# Editing a minibinder against polyketide cyclase

The target is polyketide cyclase from Actinomycetes: MWTTGTHVDASPDVVWQILTDLDLWPKWGPTVSRARLTAGPLELGARGTVTTPVGISVPFEITDFEPEHRWAWKVAGIPATAHGVSPQQSGCRVWMSSPVWAPAYLPVLAVAVHRIAEMAEHVNAG

The starting binder: GPSKLEELFLAVFKFFFQTFKLLILLKNGKMDKDDKKEFKSIMKEAHDEIKEVDSDDEEELIEKFQKLIRKFNKKMLKLVKKVKAKAQ

Here is the predicted structure of the unmutated complex.
Amino acid sequence: MWTTGTHVDASPDVVWQILTDLDLWPKWGPTVSRARLTAGPLELGARGTVTTPVGISVPFEITDFEPEHRWAWKVAGIPATAHGVSPQQSGCRVWMSSPVWAPAYLPVLAVAVHRIAEMAEHVNAG
Amino acid sequence: GPSKLEELFLAVFKFFFQTFKLLILLKNGKMDKDDKKEFKSIMKEAHDEIKEVDSDDEEELIEKFQKLIRKFNKKMLKLVKKVKAKAQ
Repeated sequence: MWTTGTHVDASPDVVWQILTDLDLWPKWGPTVSRARLTAGPLELGARGTVTTPVGISVPFEITDFEPEHRWAWKVAGIPATAHGVSPQQSGCRVWMSSPVWAPAYLPVLAVAVHRIAEMAEHVNAG
Repeated sequence: GPSKLEELFLAVFKFFFQTFKLLILLKNGKMDKDDKKEFKSIMKEAHDEIKEVDSDDEEELIEKFQKLIRKFNKKMLKLVKKVKAKAQ
């Protein structure tokens, strides 16, 4: 897995909320226009549908879930990205990882972590 | 008009498309050992250079990534053409 991340001058709890609220995914995930769970909360084994900005919908399943720390998924049956937050002495670090065969996806993840940092820091400043 | 983010997506899509072509050629036995090594080298170089990109400004970040992916798209296209020419 290839990883990108950035420092966030906000609480790791705020970042975790942004990472796990599906209504917020389109605001930071440039490849997501909508995301819905089939049922229940976001947790290990949770299933849902993610829709791209061009209107293509694909199923997803949460394959790793550590509350307040990280989650990963498979999309259309293929292991995909991982997403997480790590506490730091001041603030936290938000990070995302892509499969080793897909280094060109890292820029998309880098934009995503940048957006999450901005979102979280705006909440903290308010 | 297409945003800078849309231009980045187009560059990323082109990279994936060329990667897919090479994976098909690899599965069909059309890549020799030197071609496989070059493919892996391009992937590692792309990762290492992408990792070095940094900016506090989203637009600048996207522009830097766009230029970088276009550079690697050229390397990937060259490799795809070389492998296909040898397979004739």

All structures and binding effects described here are computed estimates that only experiments could confirm.

## The target's helix and the region around its W101

Problem: What does the binder edit E58Y do on helix 3?

Solution: It is computed to be unfavorable, so the starting binder remains the working design. The glutamate lies against target V111, H114 and R115, forming a salt bridge with the arginine. Tyrosine lacks that negative charge, a likely cost, but the candidate cannot be placed reliably on the target.

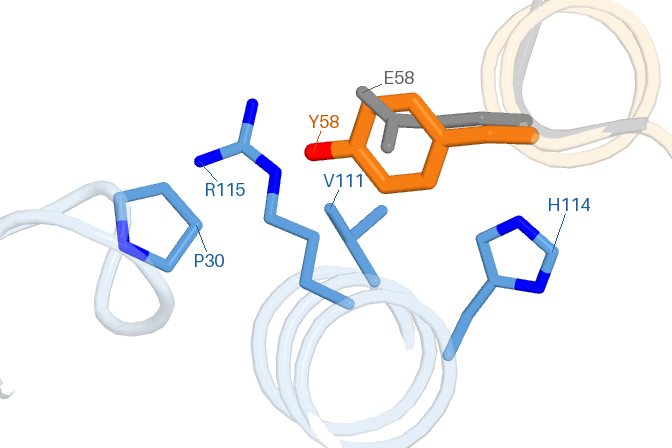
E58Y overlaid on the earlier pose near target V111, H114 and R115, with the old side chain gray, the new one orange and target residues blue. Each close-up shows one of several predicted models, with close polar atoms joined by dashes; some don't hold up in repeat predictions, and the text doesn't count them.

Problem: How does T19E on binder helix 1 fare?

Solution: This edit is computed to be favorable and enters the working design. Threonine and glutamate both only graze target W101, and some packing elsewhere disappears, so the contacts do not explain the gain.

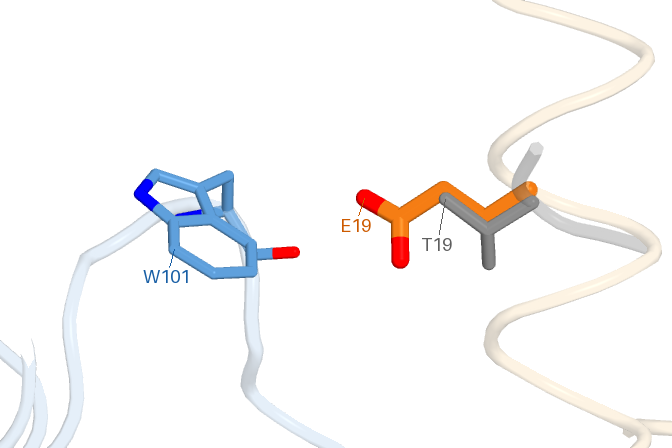
T19E beside target W101.

Problem: What happens when F15N trades a helix 1 ring for a small amide?

Solution: The swap is computed to be unfavorable and is dropped. Both side chains touch target A104, but phenylalanine may cover that nonpolar spot more fully in this setting.

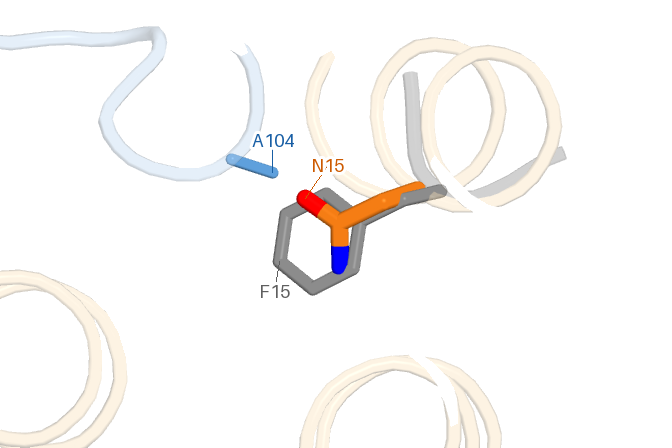
F15N beside target A104.

Problem: What is the joint effect of L8Y, V12E, F16Y and L61Y?

Solution: Computed to be strongly unfavorable, the set is discarded. Binder L8, V12 and F16 cover target A102, A104, Y105 and P107, whereas the candidate has no dependable placement. Burying a charge at position 12 could be costly, though no edit is tested separately.

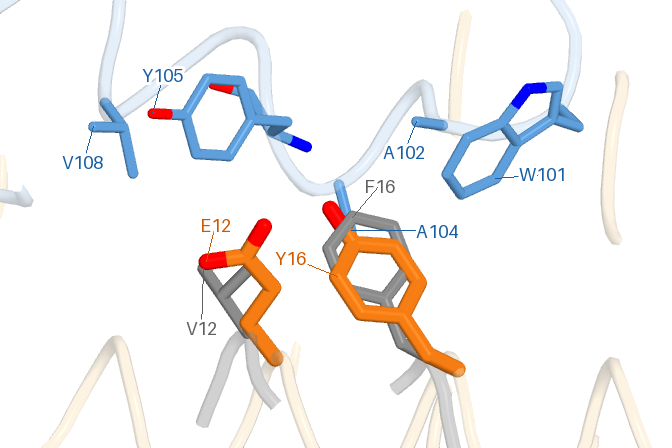
F16Y and V12E near target A102, A104 and Y105.

## The target surface around A104 and P107

Problem: What comes of enlarging a helix 2 side chain with A46L?

Solution: The change is computed to be strongly favorable and is kept. Alanine makes no lasting target contact, while leucine reaches target A104, probably filling a nonpolar gap. Binder L61 also regains contact with target H114.

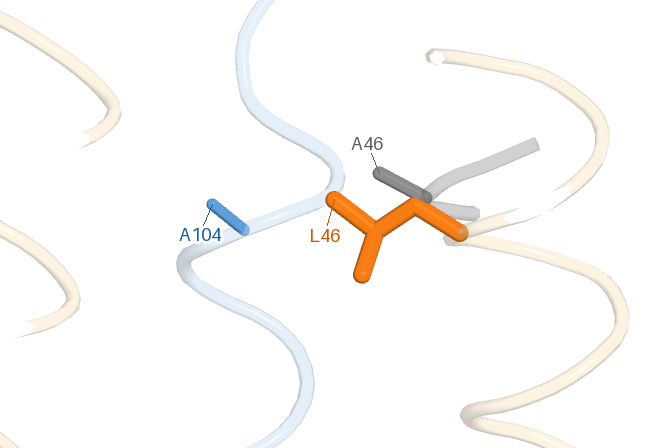
A46L beside target A104.

Problem: How does a candidate carrying V12P, D56Q, L61K and F65Y compare?

Solution: It is computed to be strongly unfavorable and is set aside. The binder shifts, with K61 hydrogen bonding to the target G5 backbone and Y65 to target T4. Meanwhile, binder F9 leaves target V108, and binder F16 leaves target A102 and Y105. The new bonds may not repay this lost packing, and proline may distort helix 1.

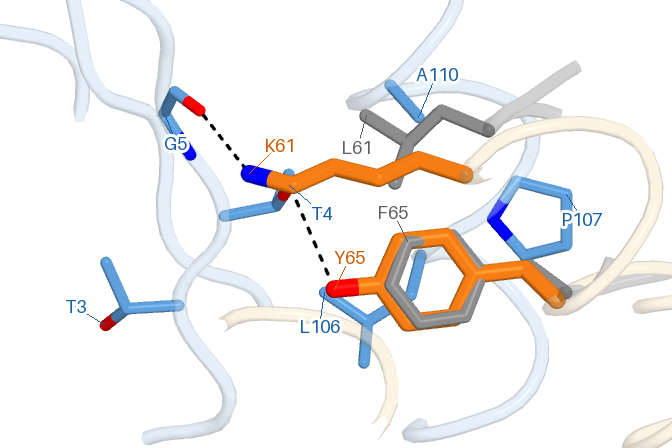
F65Y and L61K near target T4, G5 and P107, with the old binder overlaid on the new pose.

Problem: What follows from F9R, F15Y, H47R and I50V together?

Solution: The combination is computed to be strongly unfavorable, and the working design stands. Binder F9 rests on target P30, T31 and V108, and binder I50 on target L106 and P107. Adding charge or shortening a side chain could spoil this largely nonpolar fit, but the new pose is too uncertain to tell.

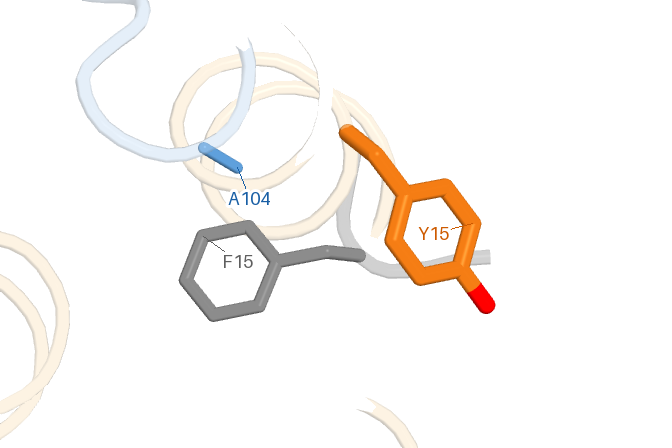
F15Y near target A104, overlaid on the earlier pose.

## The target's N-terminal strand and neighboring surfaces

Problem: What if F15N comes with F16M, M43Q and K51N?

Solution: This candidate is computed to be favorable and becomes the working design. Where lysine has no steady partner, binder N51 hydrogen bonds to target T4 and the T3 backbone. Binder Q43 adds contact with target W2, and binder M16 exchanges target A102 and A104 for W101 while keeping Y105. F15N is unfavorable alone in an earlier design, so its companions or the intervening A46L may offset it.

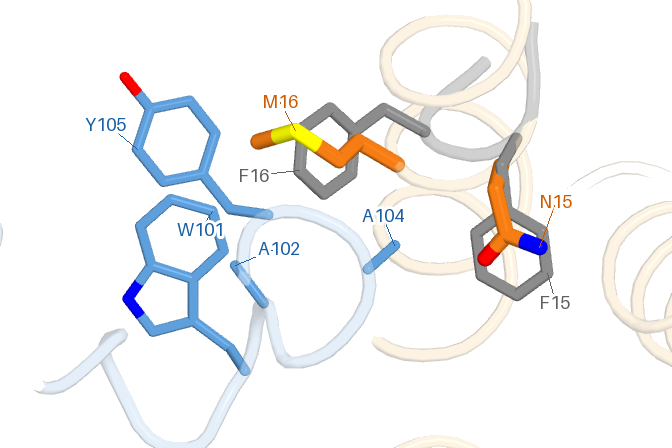
F16M and F15N near target W101, A104 and Y105.

Problem: How does the model respond to L61M on helix 3?

Solution: The edit is computed to be about neutral, so leucine stays. Methionine keeps the contact with target H114 and adds V111, showing that extra contact need not improve a prediction.

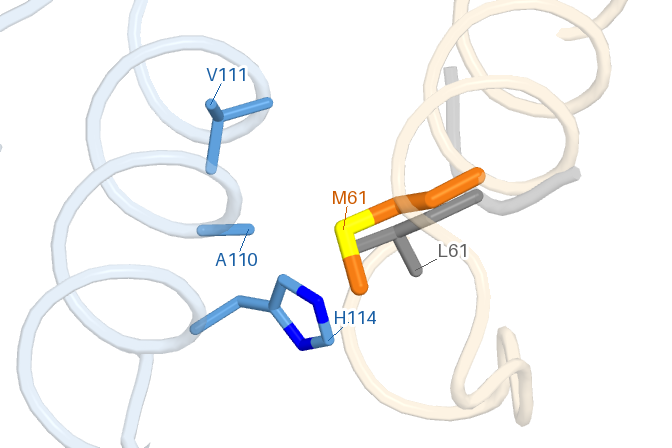
L61M near target A110, V111 and H114.

Problem: What do N15Y, M16I, Q43A and N51L do as a group?

Solution: They are computed to be strongly unfavorable and are not adopted. Leucine's side chain cannot form the hydrogen bonds that binder N51 makes with target T3 and T4. The packing of binder M16 on target W101 and Y105, and of binder Q43 on target W2 and P103, also fades. Any of these losses could contribute.

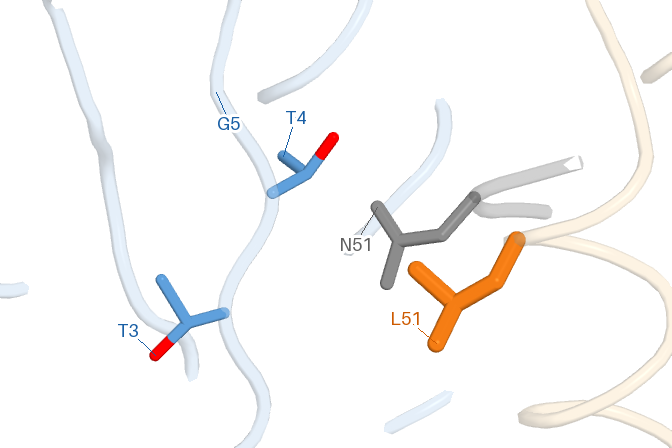
N51L near target T3, T4 and G5.

Problem: Where do E19W, I50M, N51T and I62W lead?

Solution: The result is computed to be strongly unfavorable, so none is kept. Binder E19 meets target P103, and binder N51 holds the target strand, but the candidate yields no trustworthy pose for comparison. Crowding by the tryptophans or threonine's shorter reach might be responsible.

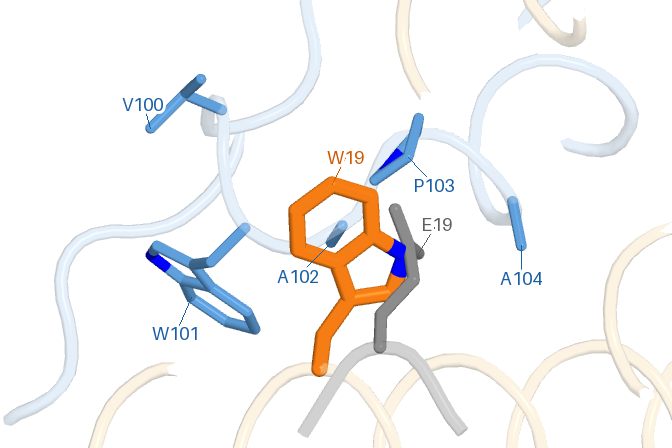
E19W near target W101, P103 and A104.

## The interface rim and binder helix 1

Problem: What does adding a hydroxyl through F39Y do on helix 2?

Solution: It is computed to make little difference, and phenylalanine remains. The original ring has no stable target contact, and tyrosine merely brushes target W101.

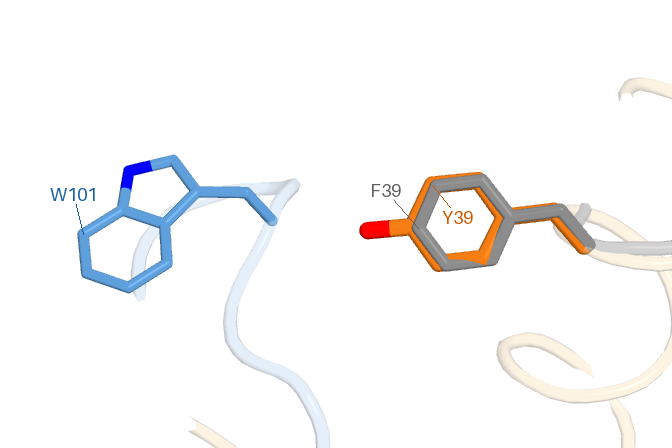
F39Y beside target W101.

Problem: What about L10T on helix 1?

Solution: Computed to be roughly neutral, it is left out. Neither side chain consistently touches the target, which probably explains the indifference.

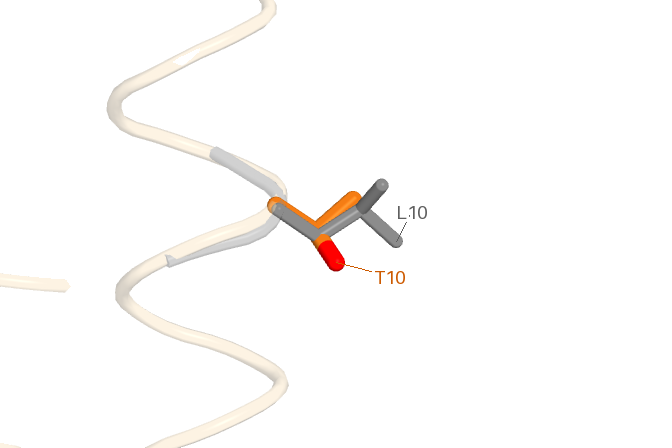
L10T, with no target residue close enough to draw.

Problem: How does lengthening a helix 1 side chain with V12M turn out?

Solution: The edit is computed to be unfavorable, so valine stays. Methionine retains valine's contacts with target Y105, P107 and V108 and adds A104, but binder M16 loses target Y105. The longer chain may displace its neighbor one helical turn away.

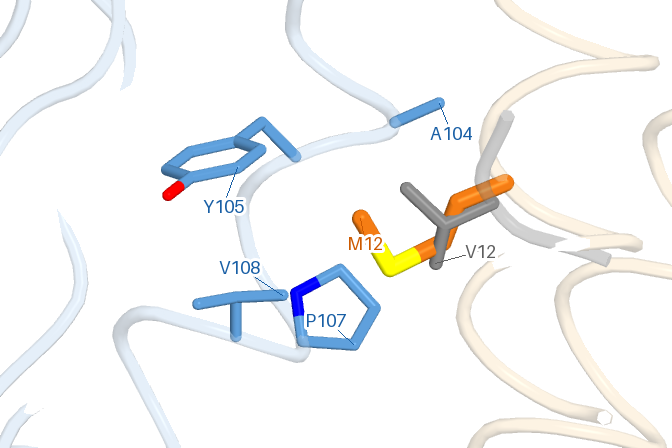
V12M among target A104, Y105, P107 and V108.

Problem: What is the effect of V12I, N15H, L23I and I50L?

Solution: Together they are computed to be strongly unfavorable and are rejected. Binder I12 trades target Y105 and V108 for A104, and binder positions 16 and 23 both lose target W101. Positions 15 and 50 keep their partners. Even mostly conservative swaps seem able to unsettle how helix 1 fits.

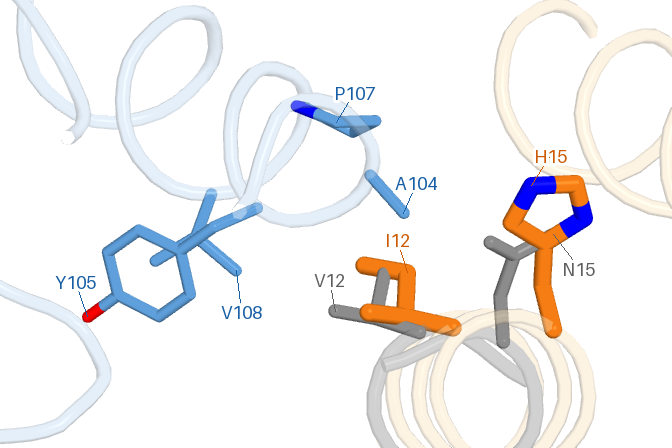
V12I and N15H near target A104, Y105, P107 and V108.

## Contacts across the target's loop, strand and helix

Problem: How do E6G, L23F, H47S and L61M perform together?

Solution: The set is computed to be favorable and passes into the working design. Binder F23 keeps the contact with target W101, now offering an aromatic ring. Binder M61 adds target A110, and binder E19 adds target A102. Binder S47 retains target W2 but gives up histidine's contact with L106 and hydrogen bond to the T3 backbone, while position 6 has no steady partner. Better packing on the loop may explain the gain, though no single edit can be credited.

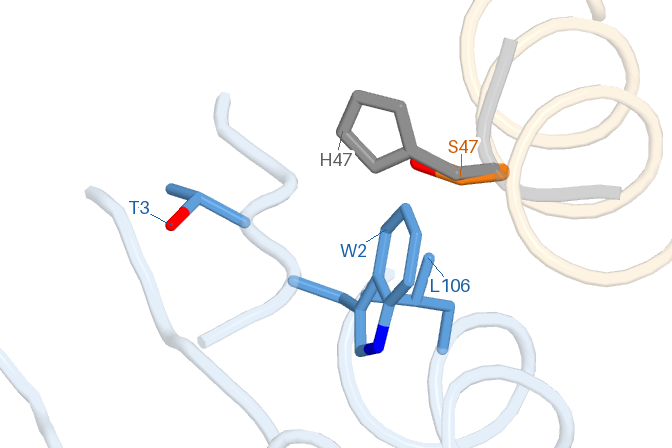
H47S near target W2, T3 and L106.

Problem: What happens with N51M alone on helix 2?

Solution: Methionine is computed to be unfavorable here, and asparagine is retained. The new side chain lies against target T3 and T4 but loses the hydrogen bonds to them, suggesting that this strand prefers a polar partner.

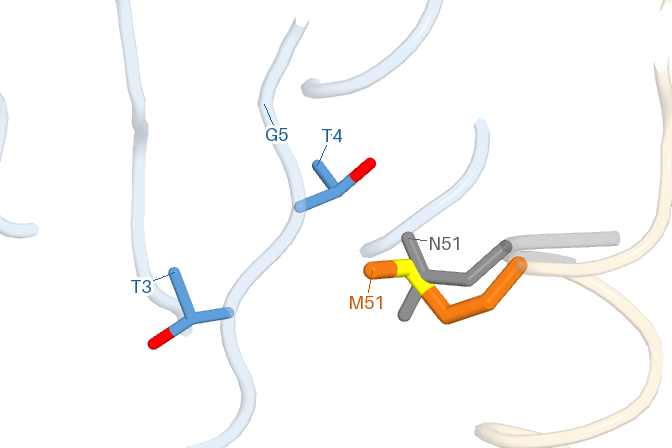
N51M near target T3, T4 and G5.

Problem: How does the candidate with E19D, D56Y, E58D and I62T fare?

Solution: It is computed to be unfavorable, leaving the working design unchanged. Binder E19 lies along target A102, P103 and A104 and hydrogen bonds to the A104 backbone, whereas aspartate meets only W101. Binder D58 preserves the salt bridge to target R115 but loses packing on it and on V111. The charges are unchanged, so side-chain reach may matter, although the other edits could contribute.

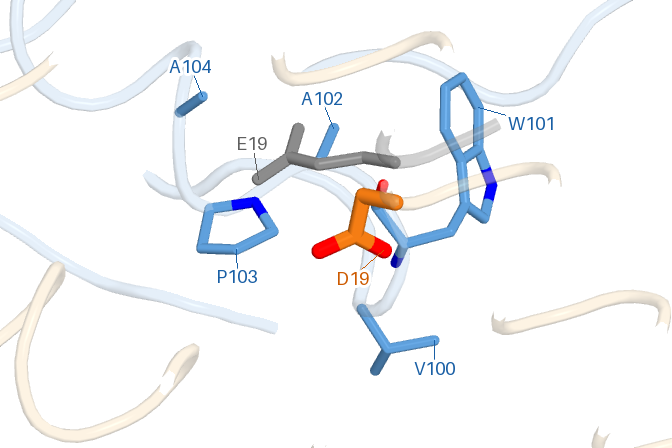
E19D near target W101, A102, P103 and A104.

## The whole interface

The best design overall is computed to be strongly favorable relative to the start: GPSKLGELFLAVFKNMFQEFKLFILLKNGKMDKDDKKEFKSIQKELSDEINEVDSDDEEEMIEKFQKLIRKFNKKMLKLVKKVKAKAQ

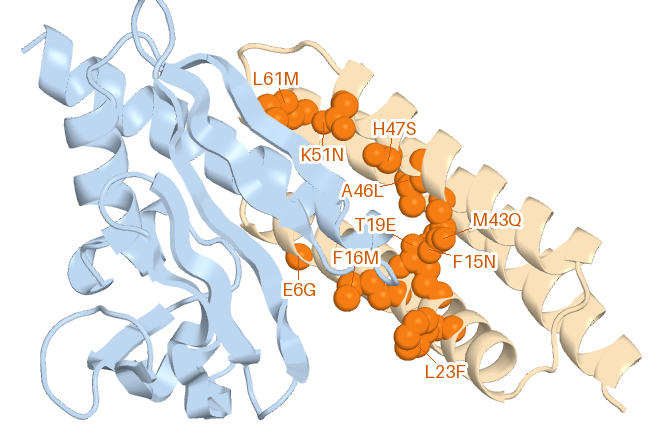
The final complex, with the target pale blue, the binder pale orange and side chains that differ from the start as orange spheres.

This design carries E6G, F15N, F16M, T19E, L23F, M43Q, A46L, H47S, K51N and L61M.

The predictions favor a close nonpolar fit over the target helix from P103 to A110, supplied by binder L8, F9, V12, L46, I50, F65 and I69. The clearest evidence supports leucine over alanine at 46 and compact valine over methionine at 12. Binder M16, F20 and F23 give target W101 hydrophobic neighbors, though their separate contributions are untested.

Around this core, the predictions favor well-placed polar groups: glutamate at 19 for the target A104 backbone, asparagine at 51 for target T3 and T4, and glutamate at 58 for target R115. They disfavor a nonpolar side chain at 51, tyrosine at 58 and extra length at 12. Less certainly, since the evidence comes from combined edits, they argue against charges at 9 or 12, proline within helix 1, and shorter acidic side chains at 19 and 58.